Reading a nanobody interface on a DUF5605 domain

The target, a DUF5605 domain-containing protein from Actinomycetes, has this sequence: MPDGRIDPLPSDWDAPWGGSGGVQLVYFGFNRPRFRTIVRDPADEWIVDVVDTWGMTVTRVPGVFSGSFRVELPARQFMAIRLTKVLS

The starting binder, a nanobody of 122 residues, has this one: QVQLVESGGGSAQPGGSLRLSCAVSGSLSSGSALGWFRQAPGKQRELVARIYSPNGHINYADSVKGRFTISRDNGWNTVYLQSNSLKPEDSAVYYCNVRTIGPYSTEPTDYWGQGTQVTVSS

Here is the predicted structure of the unmutated complex.
């Protein structure tokens, strides 16, 4: 799990990636990641939120992201990253 | 409110170079992307290059990769497009663009300059 990279996955309702309307959610369960590198099509633009499902918080990572970008995480269990595609 | 002023357009010979500048004034939201688009007569406006904050990722149109370089100064006050090895198909009006997205929004706001003409003789 700590390879430090999250490659694009096919849209699949059974995968840890879920998405609708340009929103993707990646849930890390029992892992304690310090970061994840997200790789997406460079033509797409993304907003990034860090979700603490145990603490019930959502924290916007400042910026607009494209291509390959590193998301820092607090090394806690039950974290997720929410990616929202910027629509024109 | 963000205001954009382009400069540096003009005429060039094939193989020549031009450097476009865009002075950015006003307040930016917490999220921004800065870049250049262009529009030739009879064509749709297309991306040339864009820098994303904060990771610094740069997206170039395939047609300009290796020839054009986007850069910025500290504080995002000025965005540059160094345009080398110019071709006649690079002739277009070039527009500076700033895209902002607030910390609690998913809706972008785009700001555009008035444009600067680049003409490369055939």
């Amino acid at each position: 799990m700590p390879d430090g990279r999250i490659d694009p996955l096919p849209s699949d309702w059974d995968a840890p990636w879920g998405g609708s309307g340009g929103v993707q959610l990646v849930y890390f369960g029992f892992n304690r990641p310090r970061f994840r590198t997200i790789v997406r099509d460079p033509a797409d633009e993304w907003i990034v939120d860090v979700v603490d499902t145990w603490g019930m918080t959502v924290t916007r990572v400042p910026g607009v992201f494209s291509g390959s970008f590193r998301v820092e995480l607090p090394a806690r269990q039950f974290m997720a990253i929410r990616l929202t595609k910027v629509l024109s | 409110q963000v205001q954009l002023v382009e400069s540096g357009g003009g005429s060039a010979q094939p193989g020549g170079s031009l450097r476009l500048s865009c002075a950015v004034s006003g307040s930016l939201s917490s999220g921004s992307a800065l870049g250049w688009f262009r529009q030739a007569p009879g064509k749709q406006r297309e991306l040339v290059a864009r820098i994303y904050s904060p990771n610094g990722h740069i997206n170039y149109a395939d047609s300009v990769k290796g020839r054009f370089t986007i850069s910025r100064d500290n504080g995002w006050n000025t965005v540059y497009l160094q345009s080398n090895s110019l071709k006649p198909e690079d002739s277009a009006v070039y527009y500076c663009n700033v895209r902002t997205i607030g910390p609690y929004s998913t809706e972008p706001t785009d700001y555009w300059g008035q444009g600067t003409q680049v003409t490369v003789s055939s």

Residues are numbered sequentially along each chain, with no antibody numbering scheme. Every structure and every verdict on binding here comes from computation, and none from experiment.

The site is mostly loop. On the target it takes in P42, A43 and the acidic E45, the stretch from P62 to S66, and the tail from V86 to S88, while strands contribute I47, R60, S68 and F69. In the starting model, the binder's R50 and R99 form salt bridges with E45, and its Y52 hydrogen-bonds to the same residue. The rest of CDR2 lies along the target from G63 to F69, and CDR3 reaches I47, R60, V64 and V86. Each trial mutates the parent sequence, meaning the best design so far, and is compared with it.

Take T106→I and P108→L together, both in CDR3. Is that a gain, a loss or neutral for binding? A large predicted loss, so the parent sequence stays. In the parent, T106 rests against the target's I47 and T84, and P108 against its V86. Greasier side chains might seem to suit those neighbors, yet the variant cannot be placed on the target with confidence. Losing proline's rigidity may matter, but this pair does not tell us which mutation is responsible.

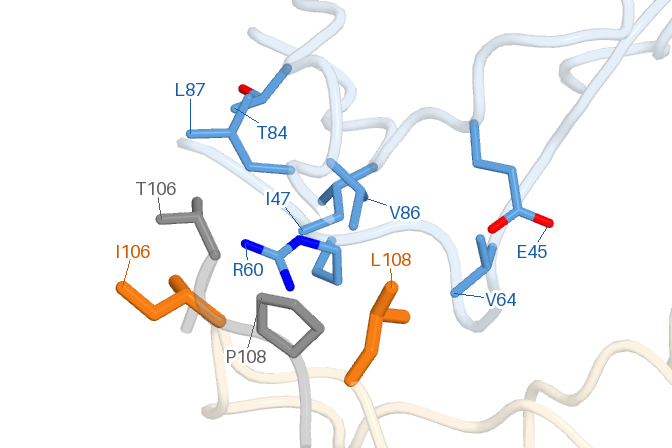
T106→I and P108→L near the target's I47, T84 and V86, with old side chains in gray, new ones in orange and target residues in blue. These views use one predicted model apiece and draw its polar contacts as dashes; the text follows the consensus of the predictions, so the two can differ.

Do G31→A in CDR1 and R99→G in CDR3 affect binding? They seem to: predicted binding weakens sharply, and neither is kept. G31 only grazes the target's G63 and V64, whereas R99 pairs with its E45 and leans on its V86. No reliable complex emerges for the variant. Glycine removes the positive charge and loosens the backbone, which makes R99→G a natural suspect, though the added methyl at 31 could also contribute.

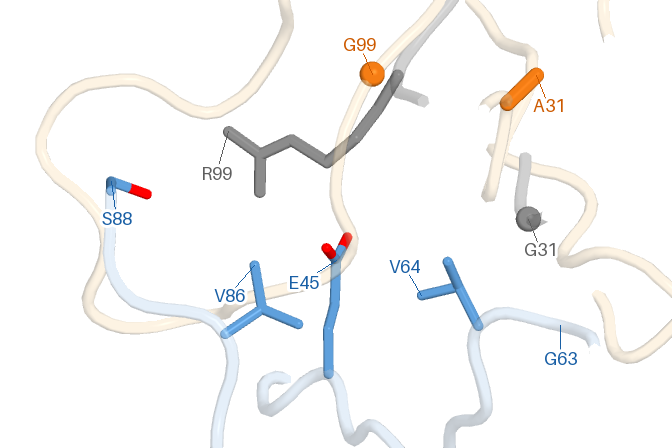
G31→A and R99→G laid onto the parent's pose, with the target's E45, G63, V64 and V86.

Does S53→G, in CDR2, cost us anything? No, predicted binding improves, and this becomes the parent sequence. S53 makes a backbone-to-backbone hydrogen bond with the target's V64, while G53 has no lasting contact at all. Now the binder's G31 bonds to the backbone of V64 instead. Y52 also picks up the target's F65, and R99 packs against E45, although P54 leaves G63 and F65, and I101 leaves V86. Glycine's backbone freedom may let the loops settle more comfortably around the target.

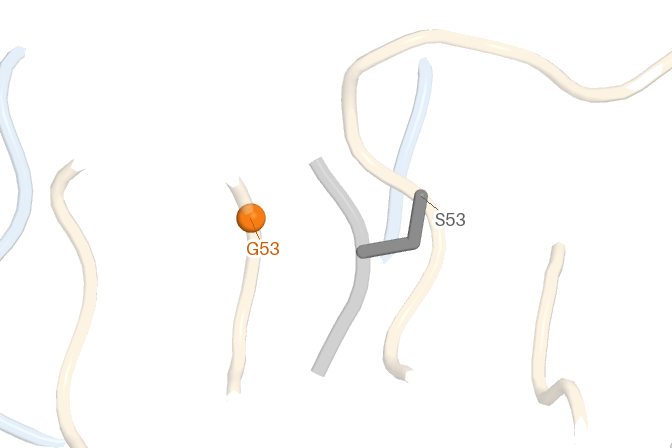
S53→G, with no target residue near enough to be drawn.

With Y52→V, also in CDR2, is binding increased, decreased or unchanged? Decreased, greatly, in the prediction, and we keep tyrosine. Y52 hydrogen-bonds to the target's E45 and packs against E45, V64, F65 and S66. Valine has neither the hydroxyl nor the broad ring, and the variant finds no dependable binding position. Both features may matter, since this mutation removes them together.

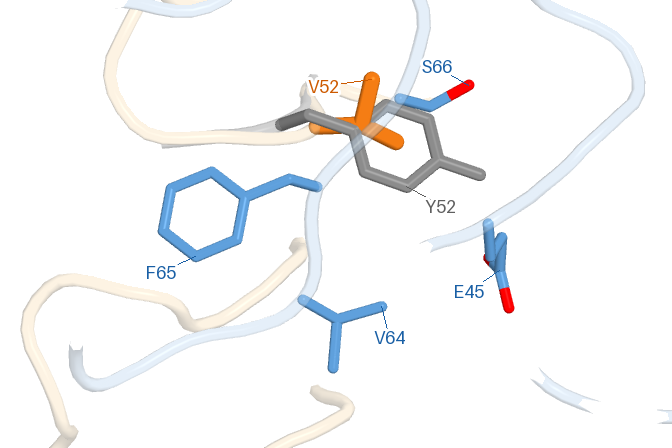
Y52→V laid onto the parent's pose, beside the target's E45, V64, F65 and S66.

What do S29→A in CDR1 and S105→W in CDR3 do to binding strength? It is predicted to stay about the same, so the parent stands. S29 brushes the target's P62 and G63, and alanine holds no steady contact there. Position 105 bonds to the target's R60 through its backbone, which tryptophan does just as serine does, and the big ring finds no partner. Elsewhere, the binder's P54 gains packing on G63, V64 and F65, while R99 loses its packing on E45 and P108 its touch on V64. These shifts may roughly cancel.

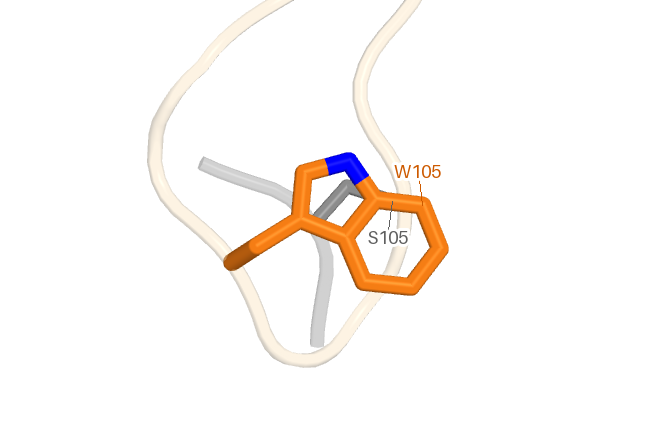
S105→W, with no target residue within drawing range.

How would you label G31→L in CDR1: gain, loss or neutral? A heavy loss, as modelled, and it is dropped. In the parent, G31 is close enough to the target's V64 for their backbones to hydrogen-bond. With leucine, there is no trustworthy model of the complex. A side chain may crowd that close approach or disfavor a backbone shape that glycine adopts easily.

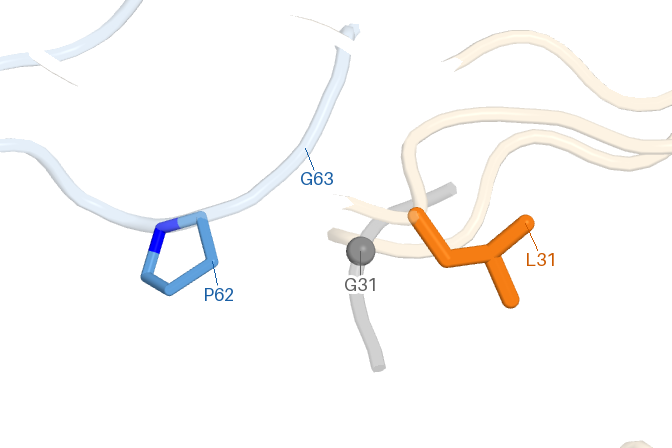
G31→L laid onto the parent's pose, next to the target's P62 and G63.

Would T100→Y with P108→M, both in CDR3, change how the nanobody binds? Apparently so: computed binding is far weaker, and the parent is retained. T100 makes only glancing contact with the target's V64, and P108 sits on its V64 and V86. The variant has no convincing placement, so we have no new contacts to read. Extra bulk or a looser loop could be the cause, and we cannot separate the mutations.

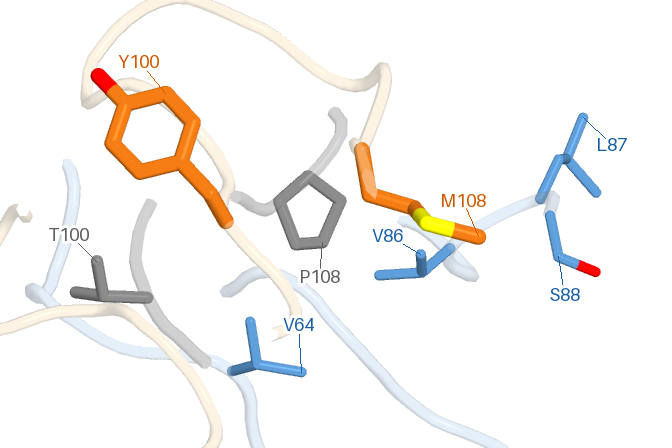
T100→Y and P108→M, with the target's V64, V86, L87 and S88.

Is there a price for P54→A in CDR2? No, the model predicts a gain, and we carry it forward. In the current parent, P54 has no persistent contact with the target. A54 packs against the target's G63 and F65, and the neighboring N55 now packs on F65 and hydrogen-bonds to the backbone of S66. The binder gives up R99's packing on E45 and P108's on V64. Removing the proline ring probably lets this turn lie more snugly along the target loop.

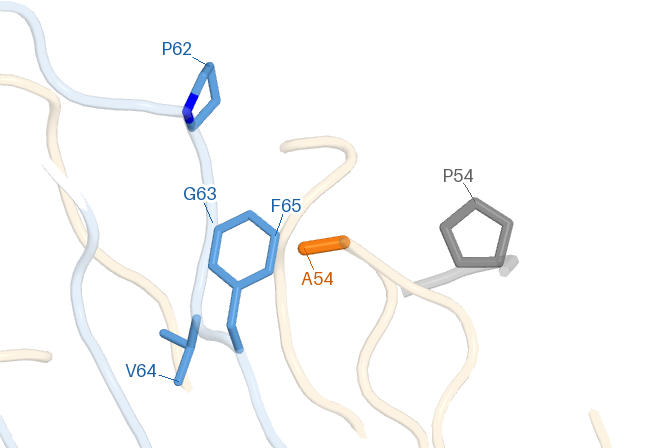
P54→A, with the old binder laid onto the new pose beside the target's P62, G63, V64 and F65.

Now combine Y52→V in CDR2 with T106→I in CDR3. Does binding rise, fall or hold? It is predicted to fall a long way, and both are discarded. Y52 is bonded to the target's E45 and packed on E45, V64 and S66, while T106 just skims its I47. The variant's position is again uncertain. Y52→V did comparable harm alone, so we learn little about isoleucine at 106.

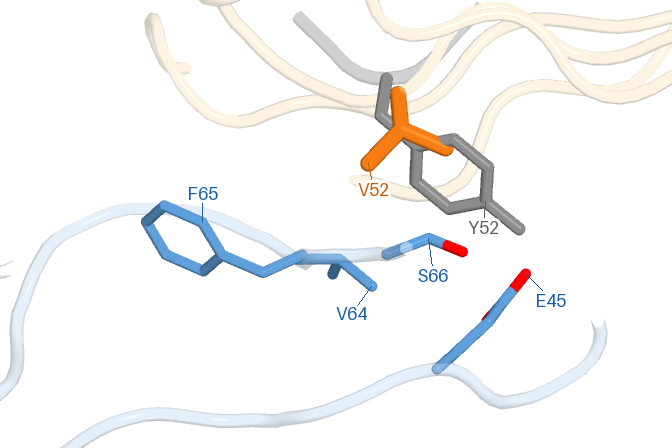
Y52→V laid onto the parent's pose, with the target's E45, V64, F65 and S66.

What is the impact of Y52→V by itself on this parent? Expected binding strength drops steeply, so Y52 stays. Valine cannot supply the hydrogen bond to the target's E45, and no credible complex forms. The changes at 53 and 54 evidently have not made the tyrosine dispensable.

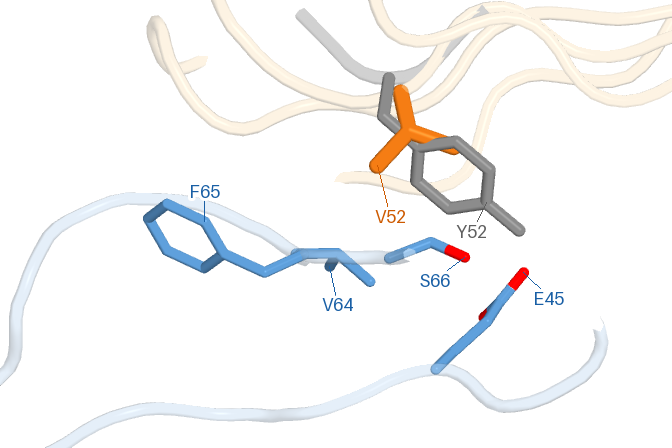
Y52→V alone on the parent's pose, facing the target's E45, V64, F65 and S66.

Is P108→L alone a gain, a loss or neutral? A predicted loss, though less drastic, and the parent is unchanged. Leucine packs on the target's V86 just as proline does, but the binder's I101 loses contact with the target's G63. Since the local contact survives, proline's value may lie in shaping CDR3.

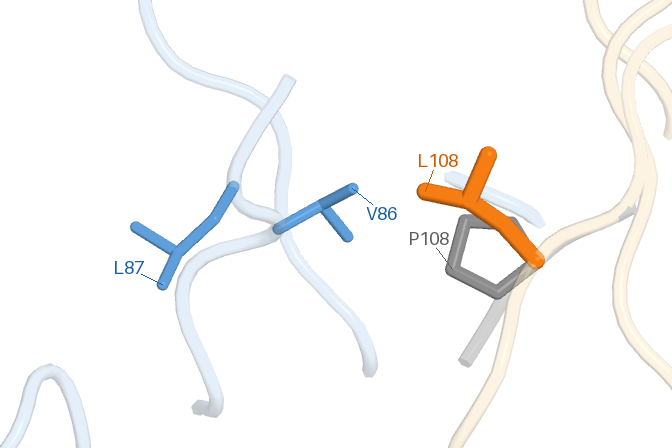
P108→L beside the target's V86 and L87.

Do S32→A in CDR1 and H57→A in CDR2 make a difference? They seem to: modelled binding improves, and both enter the parent sequence. Position 32 has no regular target contact before or after. H57 packs on the target's S66 and G67, and alanine keeps only S66. The contacts do not explain the gain, and neither mutation can take the credit alone.

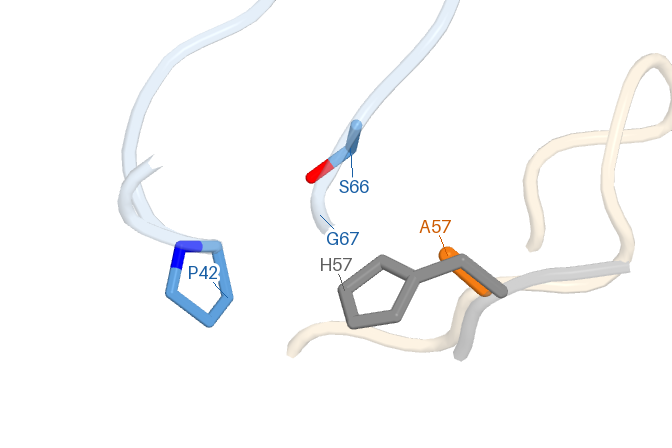
H57→A near the target's P42, S66 and G67.

Does G53→S, restoring the original CDR2 residue, cost us binding? Yes, a great deal by prediction, so glycine remains. Neither residue holds on to the target here, and serine does not recover its old bond with the target's V64. Meanwhile the binder's A54 loses the target's G63, and N55 loses F65. This supports the idea that glycine works by letting its neighbors fit.

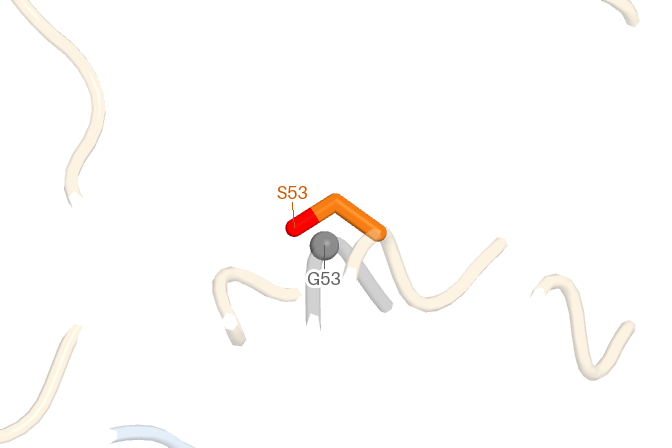
G53→S, with no target residue close enough to show.

Put E107→R and P108→L together in CDR3. Is binding increased, decreased or unchanged? Decreased, in the model, and we take neither. Position 107 makes no steady contact with either charge, and L108 still rests on the target's V86. Farther off, the binder's N59 loses its hydrogen bond to the backbone of the target's P42. The earlier result with leucine makes it the likelier cause.

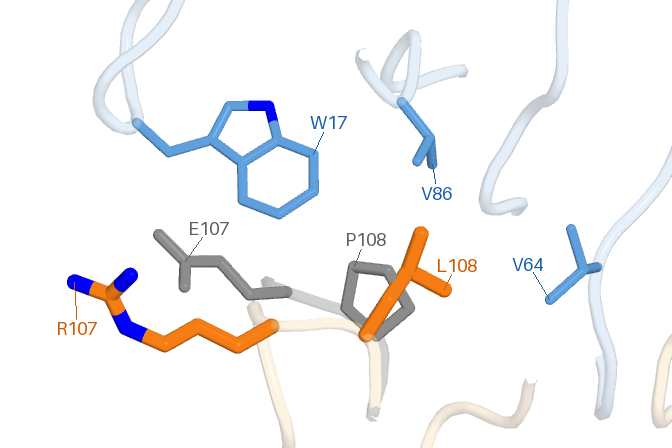
E107→R and P108→L, with the target's W17, V64 and V86.

What does E107→R do on its own? Predicted binding strength is essentially unaffected, and the parent stays. Arginine, like glutamate, finds no lasting partner, although the binder's T106 gains packing on the target's T84. Reversing a charge probably matters little when it faces nothing on the target.

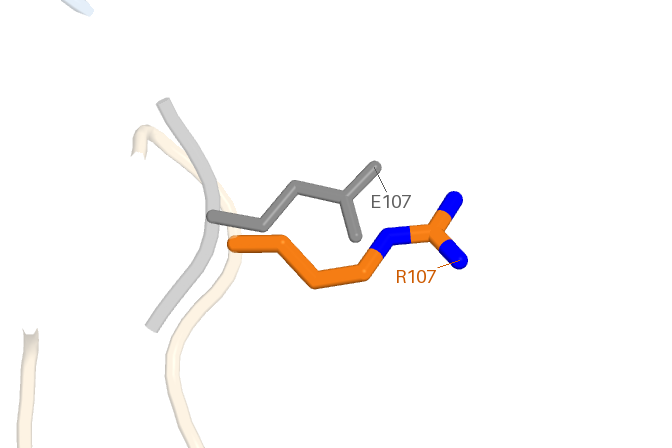
E107→R, with no target residue near enough to appear.

And P108→L alone on this parent: gain, loss or neutral? A predicted loss, so proline is kept. Either residue packs on the target's V86, and the contacts offer no explanation. The result does agree with leucine accounting for the decline when paired with E107→R.

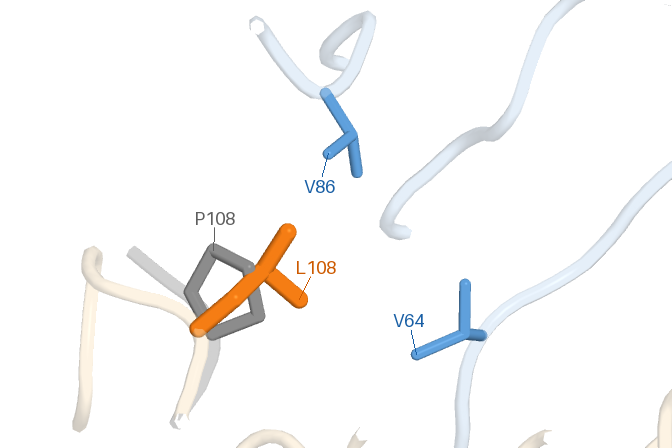
P108→L next to the target's V64 and V86.

The best design overall carries S32→A, S53→G, P54→A and H57→A. It is predicted to bind far better than the starting nanobody, with moderate confidence in the modelled interface. Its sequence is: QVQLVESGGGSAQPGGSLRLSCAVSGSLSSGAALGWFRQAPGKQRELVARIYGANGAINYADSVKGRFTISRDNGWNTVYLQSNSLKPEDSAVYYCNVRTIGPYSTEPTDYWGQGTQVTVSS

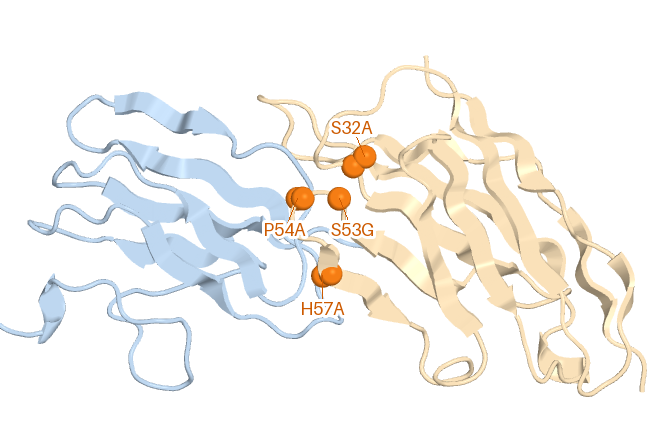
The whole final complex, with the target in pale blue, the binder in pale orange and side chains that differ from the start as orange spheres.

So what does this target want from a binder? The predictions favor surrounding its E45 with positive charges at binder positions 50 and 99 and a tyrosine at 52, whose ring also covers the target's V64 to S66. Of these, only the tyrosine is tested in isolation. Along that same target loop they favor small residues: glycine at 31 for the backbone bond to V64, glycine at 53, and alanine at 54 against G63 and F65. The alanines at 32 and 57 are supported only as a pair.

The model also relies on the binder's N55 and N59 for hydrogen bonds to the target's backbone, on the hydrophobic I101 against I47 and V64, and on the backbones of G102 and S105 at R60. It prefers proline at 108, over the target's V86. Tryptophan at 105, tried alongside S29→A, and arginine at 107 bring no predicted benefit. Above all, the predictions argue against valine at 52, a bulky residue at 31, a return to serine at 53, and trading P108 for a longer hydrophobic side chain.